Biochemist: The target is a blue (type 1) copper domain-containing protein from candidate-phyla bacteria, possibly just one domain: MNHKQVTRRHLFKTAGVVALSGAALQLGMGASALAQKDPTTADLEIRIGEFYFQVAGKDKNAPIELEAGKELLIKFVNEGSILHEAHFGRTADLATRRYQEELMPGFLGLHLAPQQQASVHLLVPSDRKGEWEIGCLITGHYEAGQKTKLVIK

The starting design is an 80-residue minibinder: MSSDRFEFPLRSRAGEPLSDAEARRILFAARRELEAEGWERLAFGTQYVLEAPDGVYLVVNRADEEEARRLAEILRRLRR

Here is the predicted structure of the unmutated complex.
Amino acid sequence: MNHKQVTRRHLFKTAGVVALSGAALQLGMGASALAQKDPTTADLEIRIGEFYFQVAGKDKNAPIELEAGKELLIKFVNEGSILHEAHFGRTADLATRRYQEELMPGFLGLHLAPQQQASVHLLVPSDRKGEWEIGCLITGHYEAGQKTKLVIK
Amino acid sequence: MSSDRFEFPLRSRAGEPLSDAEARRILFAARRELEAEGWERLAFGTQYVLEAPDGVYLVVNRADEEEARRLAEILRRLRR
């Protein structure tokens, strides 16, 4: 039980709190007005090619570590010649293409055509610490080894 | 699963594609508004910025029409 959370919970249950939160956002705090949070630099860039995921300075398909509970901006770049995907999941889920767990609620992954880039805003919950994978689920790619360990600390 | 995927062009009011930096700022602002309104799944789990040859998009995987309409309203408001 959290004394501050009980107070915040009561505020969330009132229509006034929701309206005030929306009003605060409306009072000229647009994206450019949030200067303290400038997400122009990625915390990590992951390159995708046939048949790998790679962080600069690491081997192809070397394990990737991310911190739970921290807002991260992850940039994916498809430098390969064909379509690739980056799906986040447990090994069993990716291997079978059937999801029992999600690294983040509602997010399974992304797909990129050659030369496309994507920026993903991740906030991994602390109860998701442990071993995961990033894998491409295009037919044959995962089985060809297009996967890497993803360790959430 | 294209029926659950929505792509929102990120453009200025003058119609010009936003820069990557501006698009990322919009992403964070939109997520904050969604979180404040109680759209937690949409705020944190389903959005990314896609850079394509014809411009920059905010992409939502696995959203329903209500979620997509709400995000569209937020994005329209955040344009400069």

Where do they meet?

Structural biologist: The binder's first helix lies against target Pro39, Thr40, Leu73 and His121. Its second strand pairs with the target strand carrying Gln117 and Ser119, while its second helix and nearby loops meet the target loop around Gly106. All structures and binding outcomes here are computed, with nothing measured experimentally.

Biochemist: Verdict on Arg32Tyr with Tyr48Phe in the binder?

Structural biologist: Predicted to be detrimental. Arg32 forms a salt bridge with target Glu71, though near the like charge of Lys37, and Tyr48 rests on target Leu110, Ala118 and Val120. The mutant removes a charge and a hydroxyl, but cannot be placed reliably, so either could matter. The starting sequence remains the working design, our basis for comparison.

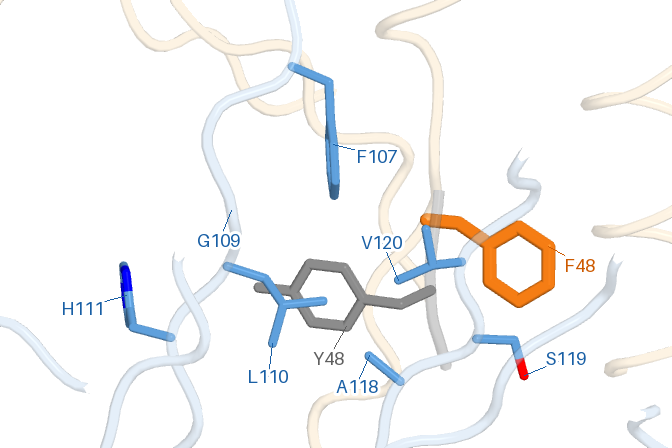
Tyr48Phe near target Leu110, Ala118 and Val120, with the old side chain gray, the new one orange and target residues blue. In every panel, a dashed line is a polar contact in that particular model; the discussion ignores those that don't recur across predictions.

Biochemist: What would you expect from Arg5Lys with Arg41Asp?

Structural biologist: Expect weaker binding, likely. Arg5 grazes target His111, and Arg41, in the second helix, leans on target Gly106. Lysine keeps the charge, whereas aspartate reverses it and shortens the reach. Without a dependable model of this complex, I cannot separate their effects.

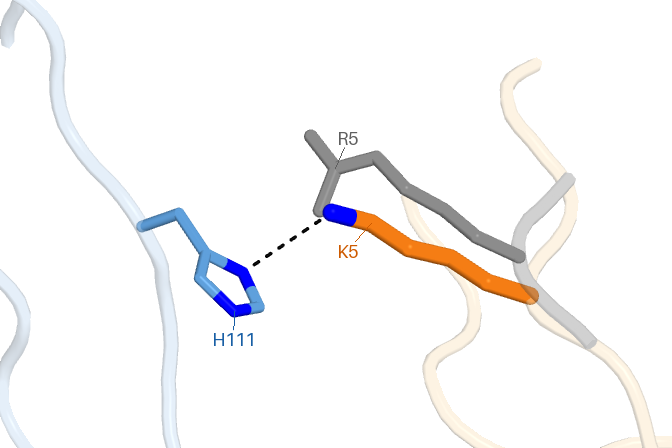
Arg5Lys beside target His111.

Biochemist: What's the verdict on Arg32Glu with Gly45Glu?

Structural biologist: Unfavourable, with weaker predicted binding. An acid replaces the binder's partner for target Glu71, and Gly45, whose backbone hydrogen-bonds to target Phe107, acquires a side chain. Repulsion or loop strain is plausible, although the mutant's placement is uncertain.

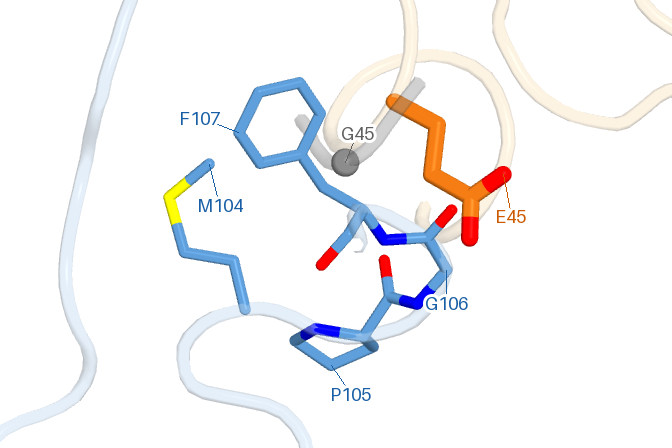
Gly45Glu laid onto the earlier pose, with target Met104, Pro105, Gly106 and Phe107.

Biochemist: Good or bad for binding: Arg13Pro with Asp20Glu?

Structural biologist: Good, with a large predicted gain. In the first helix, Asp20 only brushes target Lys75 and Ser119; glutamate, one carbon longer, forms a salt bridge with Lys75. The binder shifts, bringing Ala52 against target Gln116 and Arg62 against Gly106, while Arg32 loses its salt bridge. Position 13 makes no lasting contact either way, but proline may stiffen its loop, so neither substitution earns sole credit. Both enter the working design.

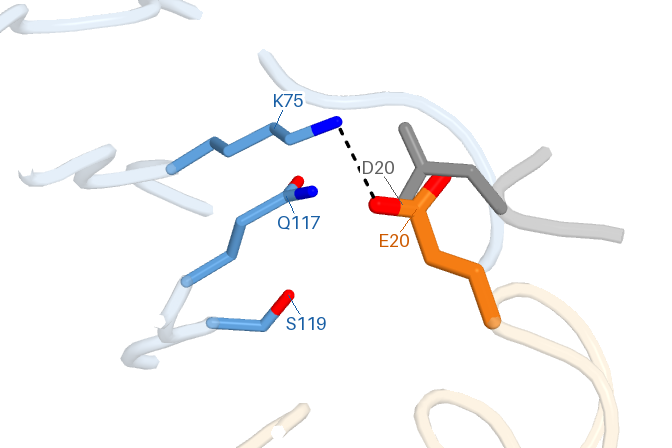
Asp20Glu with target Lys75, Gln117 and Ser119.

Biochemist: Does binding survive Glu20Ile with Arg41Glu intact?

Structural biologist: No, it is predicted to weaken sharply. Isoleucine cannot pair with target Lys75 and merely skims Ser119. Glu41 gives up arginine's contact with target Gly106, and binder Arg62 loses its hold on Gly106 and Leu108. Loosening two separate patches probably accounts for the drop.

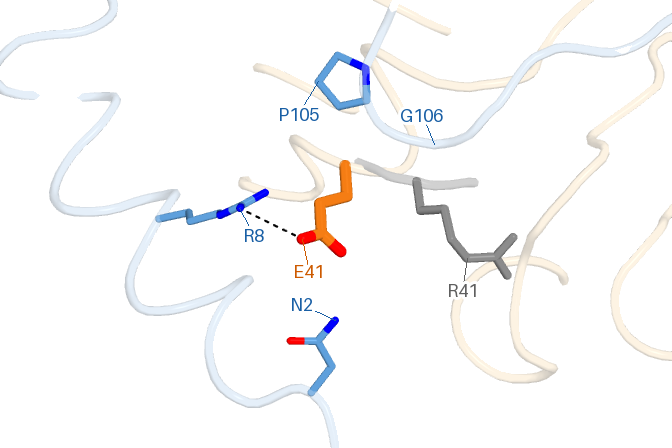
Arg41Glu with target Asn2, Arg8, Pro105 and Gly106.

Biochemist: Verdict on Arg32Leu with Leu50Trp?

Structural biologist: Strongly detrimental in the prediction. Arg32 now only brushes target Gln36, while Leu50, on the pairing strand, sits against target Gln116. Tryptophan may be too bulky there, but no trustworthy bound arrangement emerges to confirm that.

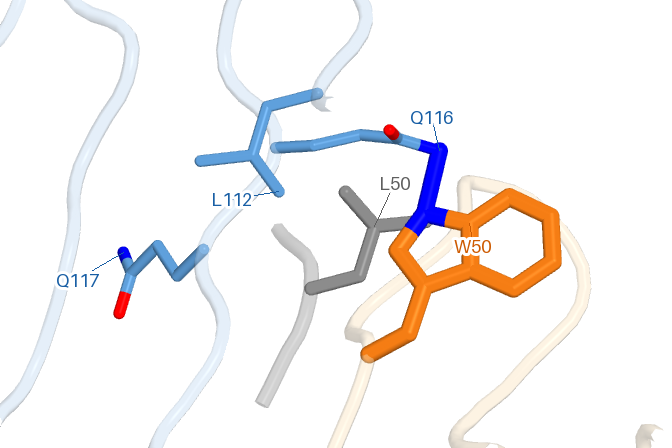
Leu50Trp with target Leu112, Gln116 and Gln117.

Biochemist: What would you expect if Leu27Ala and Glu37Asp were applied?

Structural biologist: Expect much weaker binding, likely. Leu27 nestles against target His121, a contact alanine loses, and the shifted binder also parts Ala52 from target Gln116. Position 37 has no persistent contact before or after, though aspartate could destabilise the first helix.

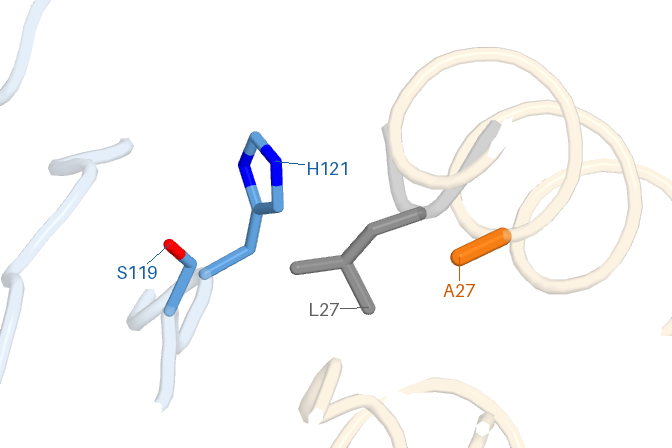
Leu27Ala beside target Ser119 and His121.

Biochemist: What's the verdict on Phe28Leu with Glu37Asp?

Structural biologist: Unfavourable: computed binding weakens. The Phe28 ring spans target Pro39 and His121, whereas leucine reaches only His121. The binder shifts, and Glu20 trades its salt bridge with target Lys75 for a hydrogen bond to Ser119. A broad ring seems useful, although Glu37Asp may contribute to both this loss and the previous one.

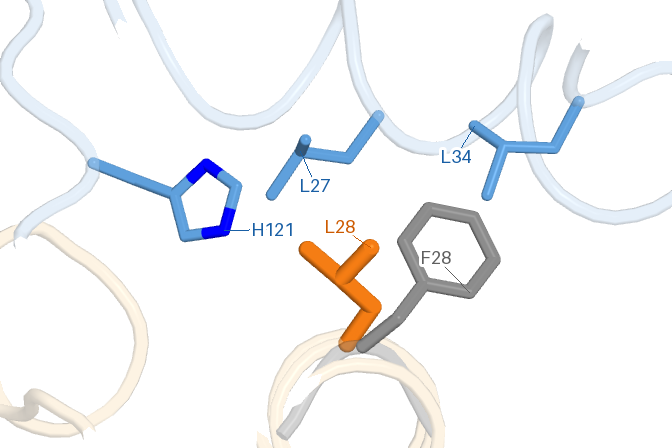
Phe28Leu, with the old binder laid onto the new pose, near target Leu27, Leu34 and His121.

Biochemist: Good or bad for binding: Glu40Lys with Glu51Asp?

Structural biologist: Bad, by a wide predicted margin. Glu40, in the second helix, has no stable target contact, while Glu51 pairs backbone to backbone with target Gln117. Aspartate generally suits strands less well and might disturb that pairing, but the mutant's position is too uncertain to tell.

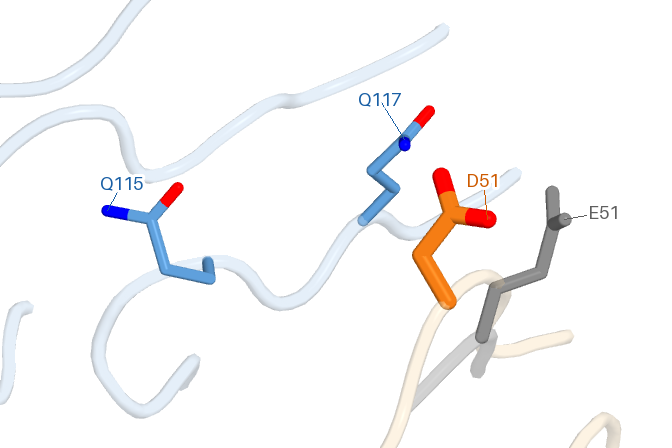
Glu51Asp laid onto the earlier pose, with target Gln115 and Gln117.

Biochemist: Does binding survive Phe28Arg with Tyr48Met intact?

Structural biologist: No, modelled binding weakens greatly, and the binder sits differently. Arg28 forms a salt bridge with target Glu71, while Met48 touches target His121 and pairs with its backbone. These contacts apparently cannot replace what the two rings cover, including target Pro39, Leu110, Ala118 and Val120.

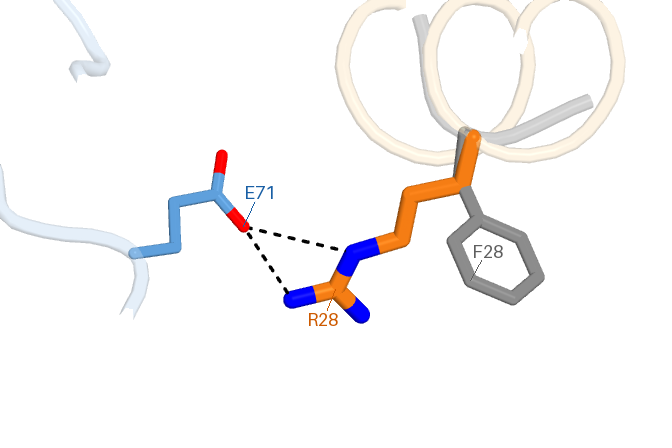
Phe28Arg and target Glu71, with the old binder laid onto the new pose.

Biochemist: Verdict on Arg41Tyr with Pro53Val?

Structural biologist: Predicted to be highly detrimental. Arg41 lies against target Gly106, and Pro53, just beyond the pairing strand, grazes target Gln116. A stiff ring may fit poorly where arginine bends, or losing proline may loosen the loop. The mutant has no reliable placement, so contacts cannot settle it.

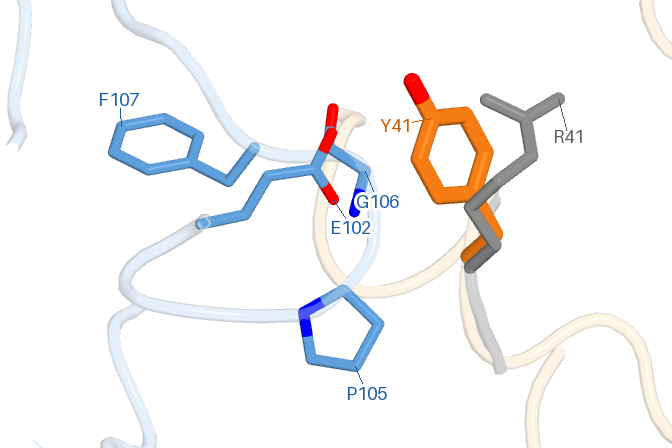
Arg41Tyr laid onto the earlier pose, with target Glu102, Pro105, Gly106 and Phe107.

Biochemist: What would you expect from Arg41Gln with Tyr48Ile?

Structural biologist: Expect far weaker binding, probably. Glutamine shortens the side chain facing target Gly106. Isoleucine is hydrophobic but lacks tyrosine's broad face for covering target Leu110, Ala118 and Val120. Either explanation is an inference, since this complex is poorly defined.

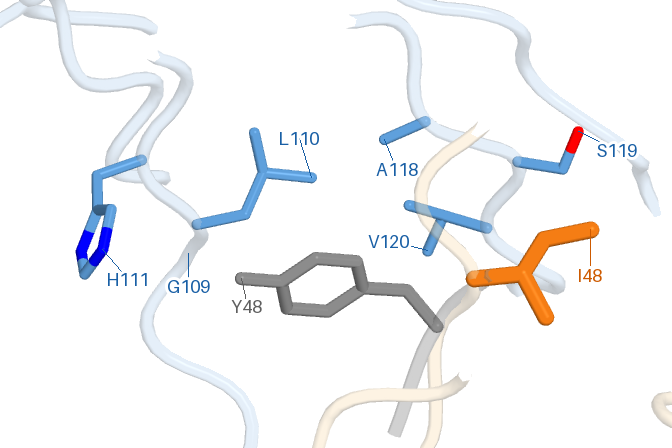
Tyr48Ile laid onto the earlier pose, with target Leu110, Ala118 and Val120.

Biochemist: What's the verdict on Leu27Phe with Glu37Ala?

Structural biologist: Unfavourable, with much weaker predicted binding. Leu27 normally meets target His121, Glu37 holds no target residue, and the mutant finds no convincing fit. Taken with Leu27Ala, this suggests position 27 needs a medium-sized side chain, though both mutants also remove Glu37.

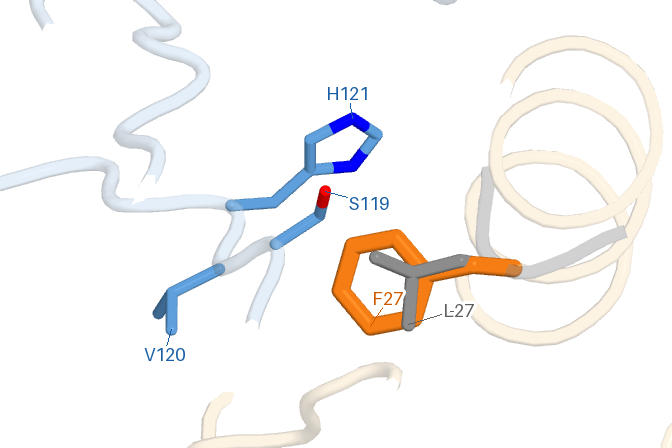
Leu27Phe laid onto the earlier pose, with target Ser119, Val120 and His121.

Biochemist: Good or bad for binding: Thr46Asp with Arg70Lys?

Structural biologist: Good, the prediction says. Loop residue Thr46 scarcely reaches target Gly106, whereas aspartate settles against it. As the binder shifts, Arg24 meets target Ser119 and Arg31 hydrogen-bonds to the His121 backbone, although Arg31 loses a salt bridge with target Glu71 and Gly45 its bond to Phe107. Aspartate may suit the exposed backbone of this target loop. Position 70, in the third helix, makes no lasting contact, but could act indirectly. Both substitutions join the working design.

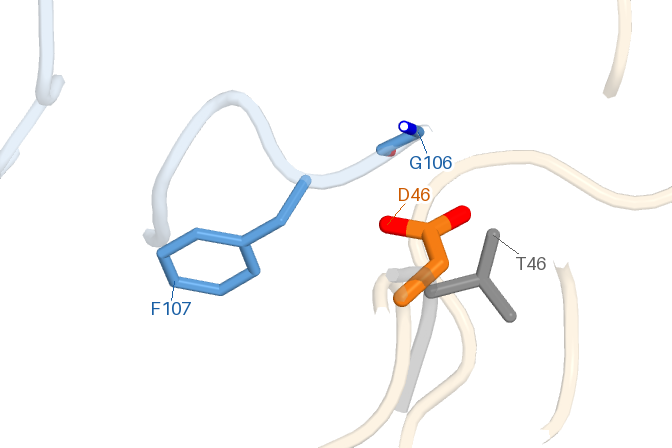
Thr46Asp near target Gly106 and Phe107, with the old binder laid onto the new pose.

Biochemist: Does binding survive Phe44Asn with Asn61Glu intact?

Structural biologist: Yes, and it is predicted to improve. Phe44, ending the second helix, only skims target Met104, while asparagine rests against Pro105. Loop residue Asn61 hydrogen-bonds to the backbone of target Gly109; glutamate instead bonds to both backbone and side chain of His111. Binder Ala21 and Arg24 also engage target Thr40, though some Arg24 and Arg31 contacts lapse. Glutamate's reach and the removal of an underused hydrophobic ring may both help. The working design takes both.

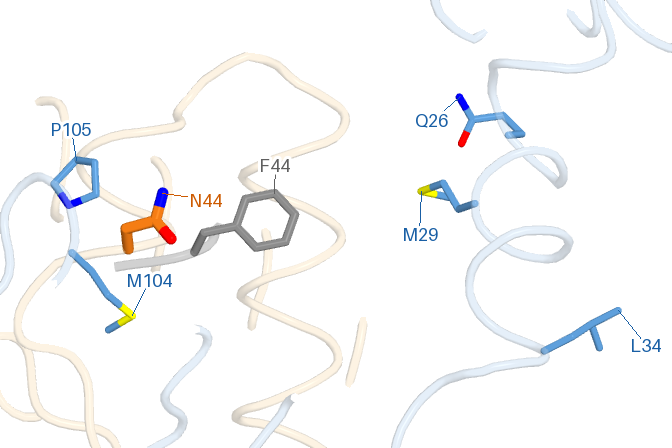
Phe44Asn with target Gln26, Met29, Leu34, Met104 and Pro105.

Biochemist: Verdict on Leu27Tyr with Arg31Ala?

Structural biologist: Severely detrimental, as computed. Leu27 and Arg31 both press against target His121, and Arg31 hydrogen-bonds to its backbone. Tyrosine supplies both kinds of contact, but Ala31 supplies neither, and Asn44 leaves target Pro105. One large residue apparently cannot stand in for the pair.

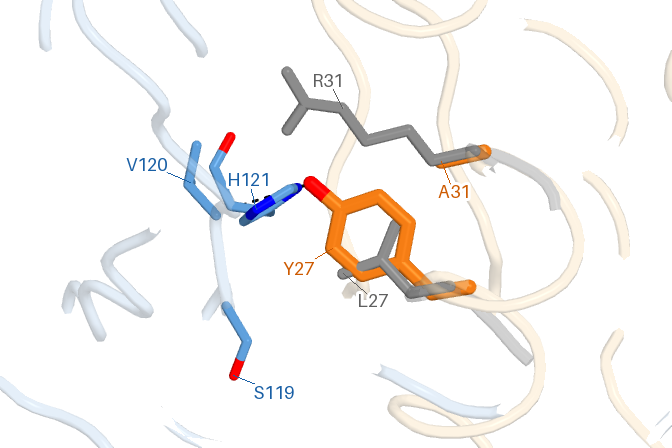
Leu27Tyr and Arg31Ala near target Ser119, Val120 and His121, with the old binder laid onto the new pose.

Biochemist: Which design comes out best overall?

Structural biologist: The one carrying Arg13Pro, Asp20Glu, Phe44Asn, Thr46Asp, Asn61Glu and Arg70Lys. Its interface is confidently modelled, and it is predicted to bind far better than the start: MSSDRFEFPLRSPAGEPLSEAEARRILFAARRELEAEGWERLANGDQYVLEAPDGVYLVVERADEEEARKLAEILRRLRR

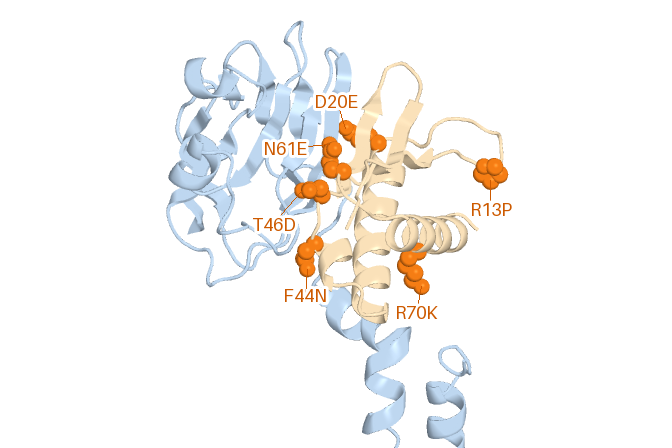
The whole final complex, with the target pale blue, the binder pale orange and side chains that differ from the start as orange spheres.

Biochemist: So what does this target want from a binder?

Structural biologist: On the first helix, the predictions favour glutamate at 20 to reach target Lys75, Arg24 against target Pro39, Thr40 and Leu73, and Leu27, Phe28 and Arg31 surrounding target His121. On the strand, they favour backbone pairing from Val49 and Glu51 to target Ser119 and Gln117, Leu50 beside target Gln116, and Tyr48 covering target Leu110, Ala118 and Val120.

Along the target loop they favour polar partners. In the final model, Asn44 meets target Pro105, Asp46 hydrogen-bonds to the backbone of target Leu108 and Gly109, Arg62 to that of Gly106, and Glu61 and Arg5 hold target His111.

The substitutions come in pairs, so individual preferences remain inferences. Still, the predictions argue against resizing binder Leu27, enlarging Leu50, shortening Glu51, removing the charge at 20, or replacing Phe28, Arg31 or Tyr48. Every mutant replacing Arg32, Glu37 or Arg41 also fares worse. What they favour is adding polar contacts around the edges while preserving the central packing.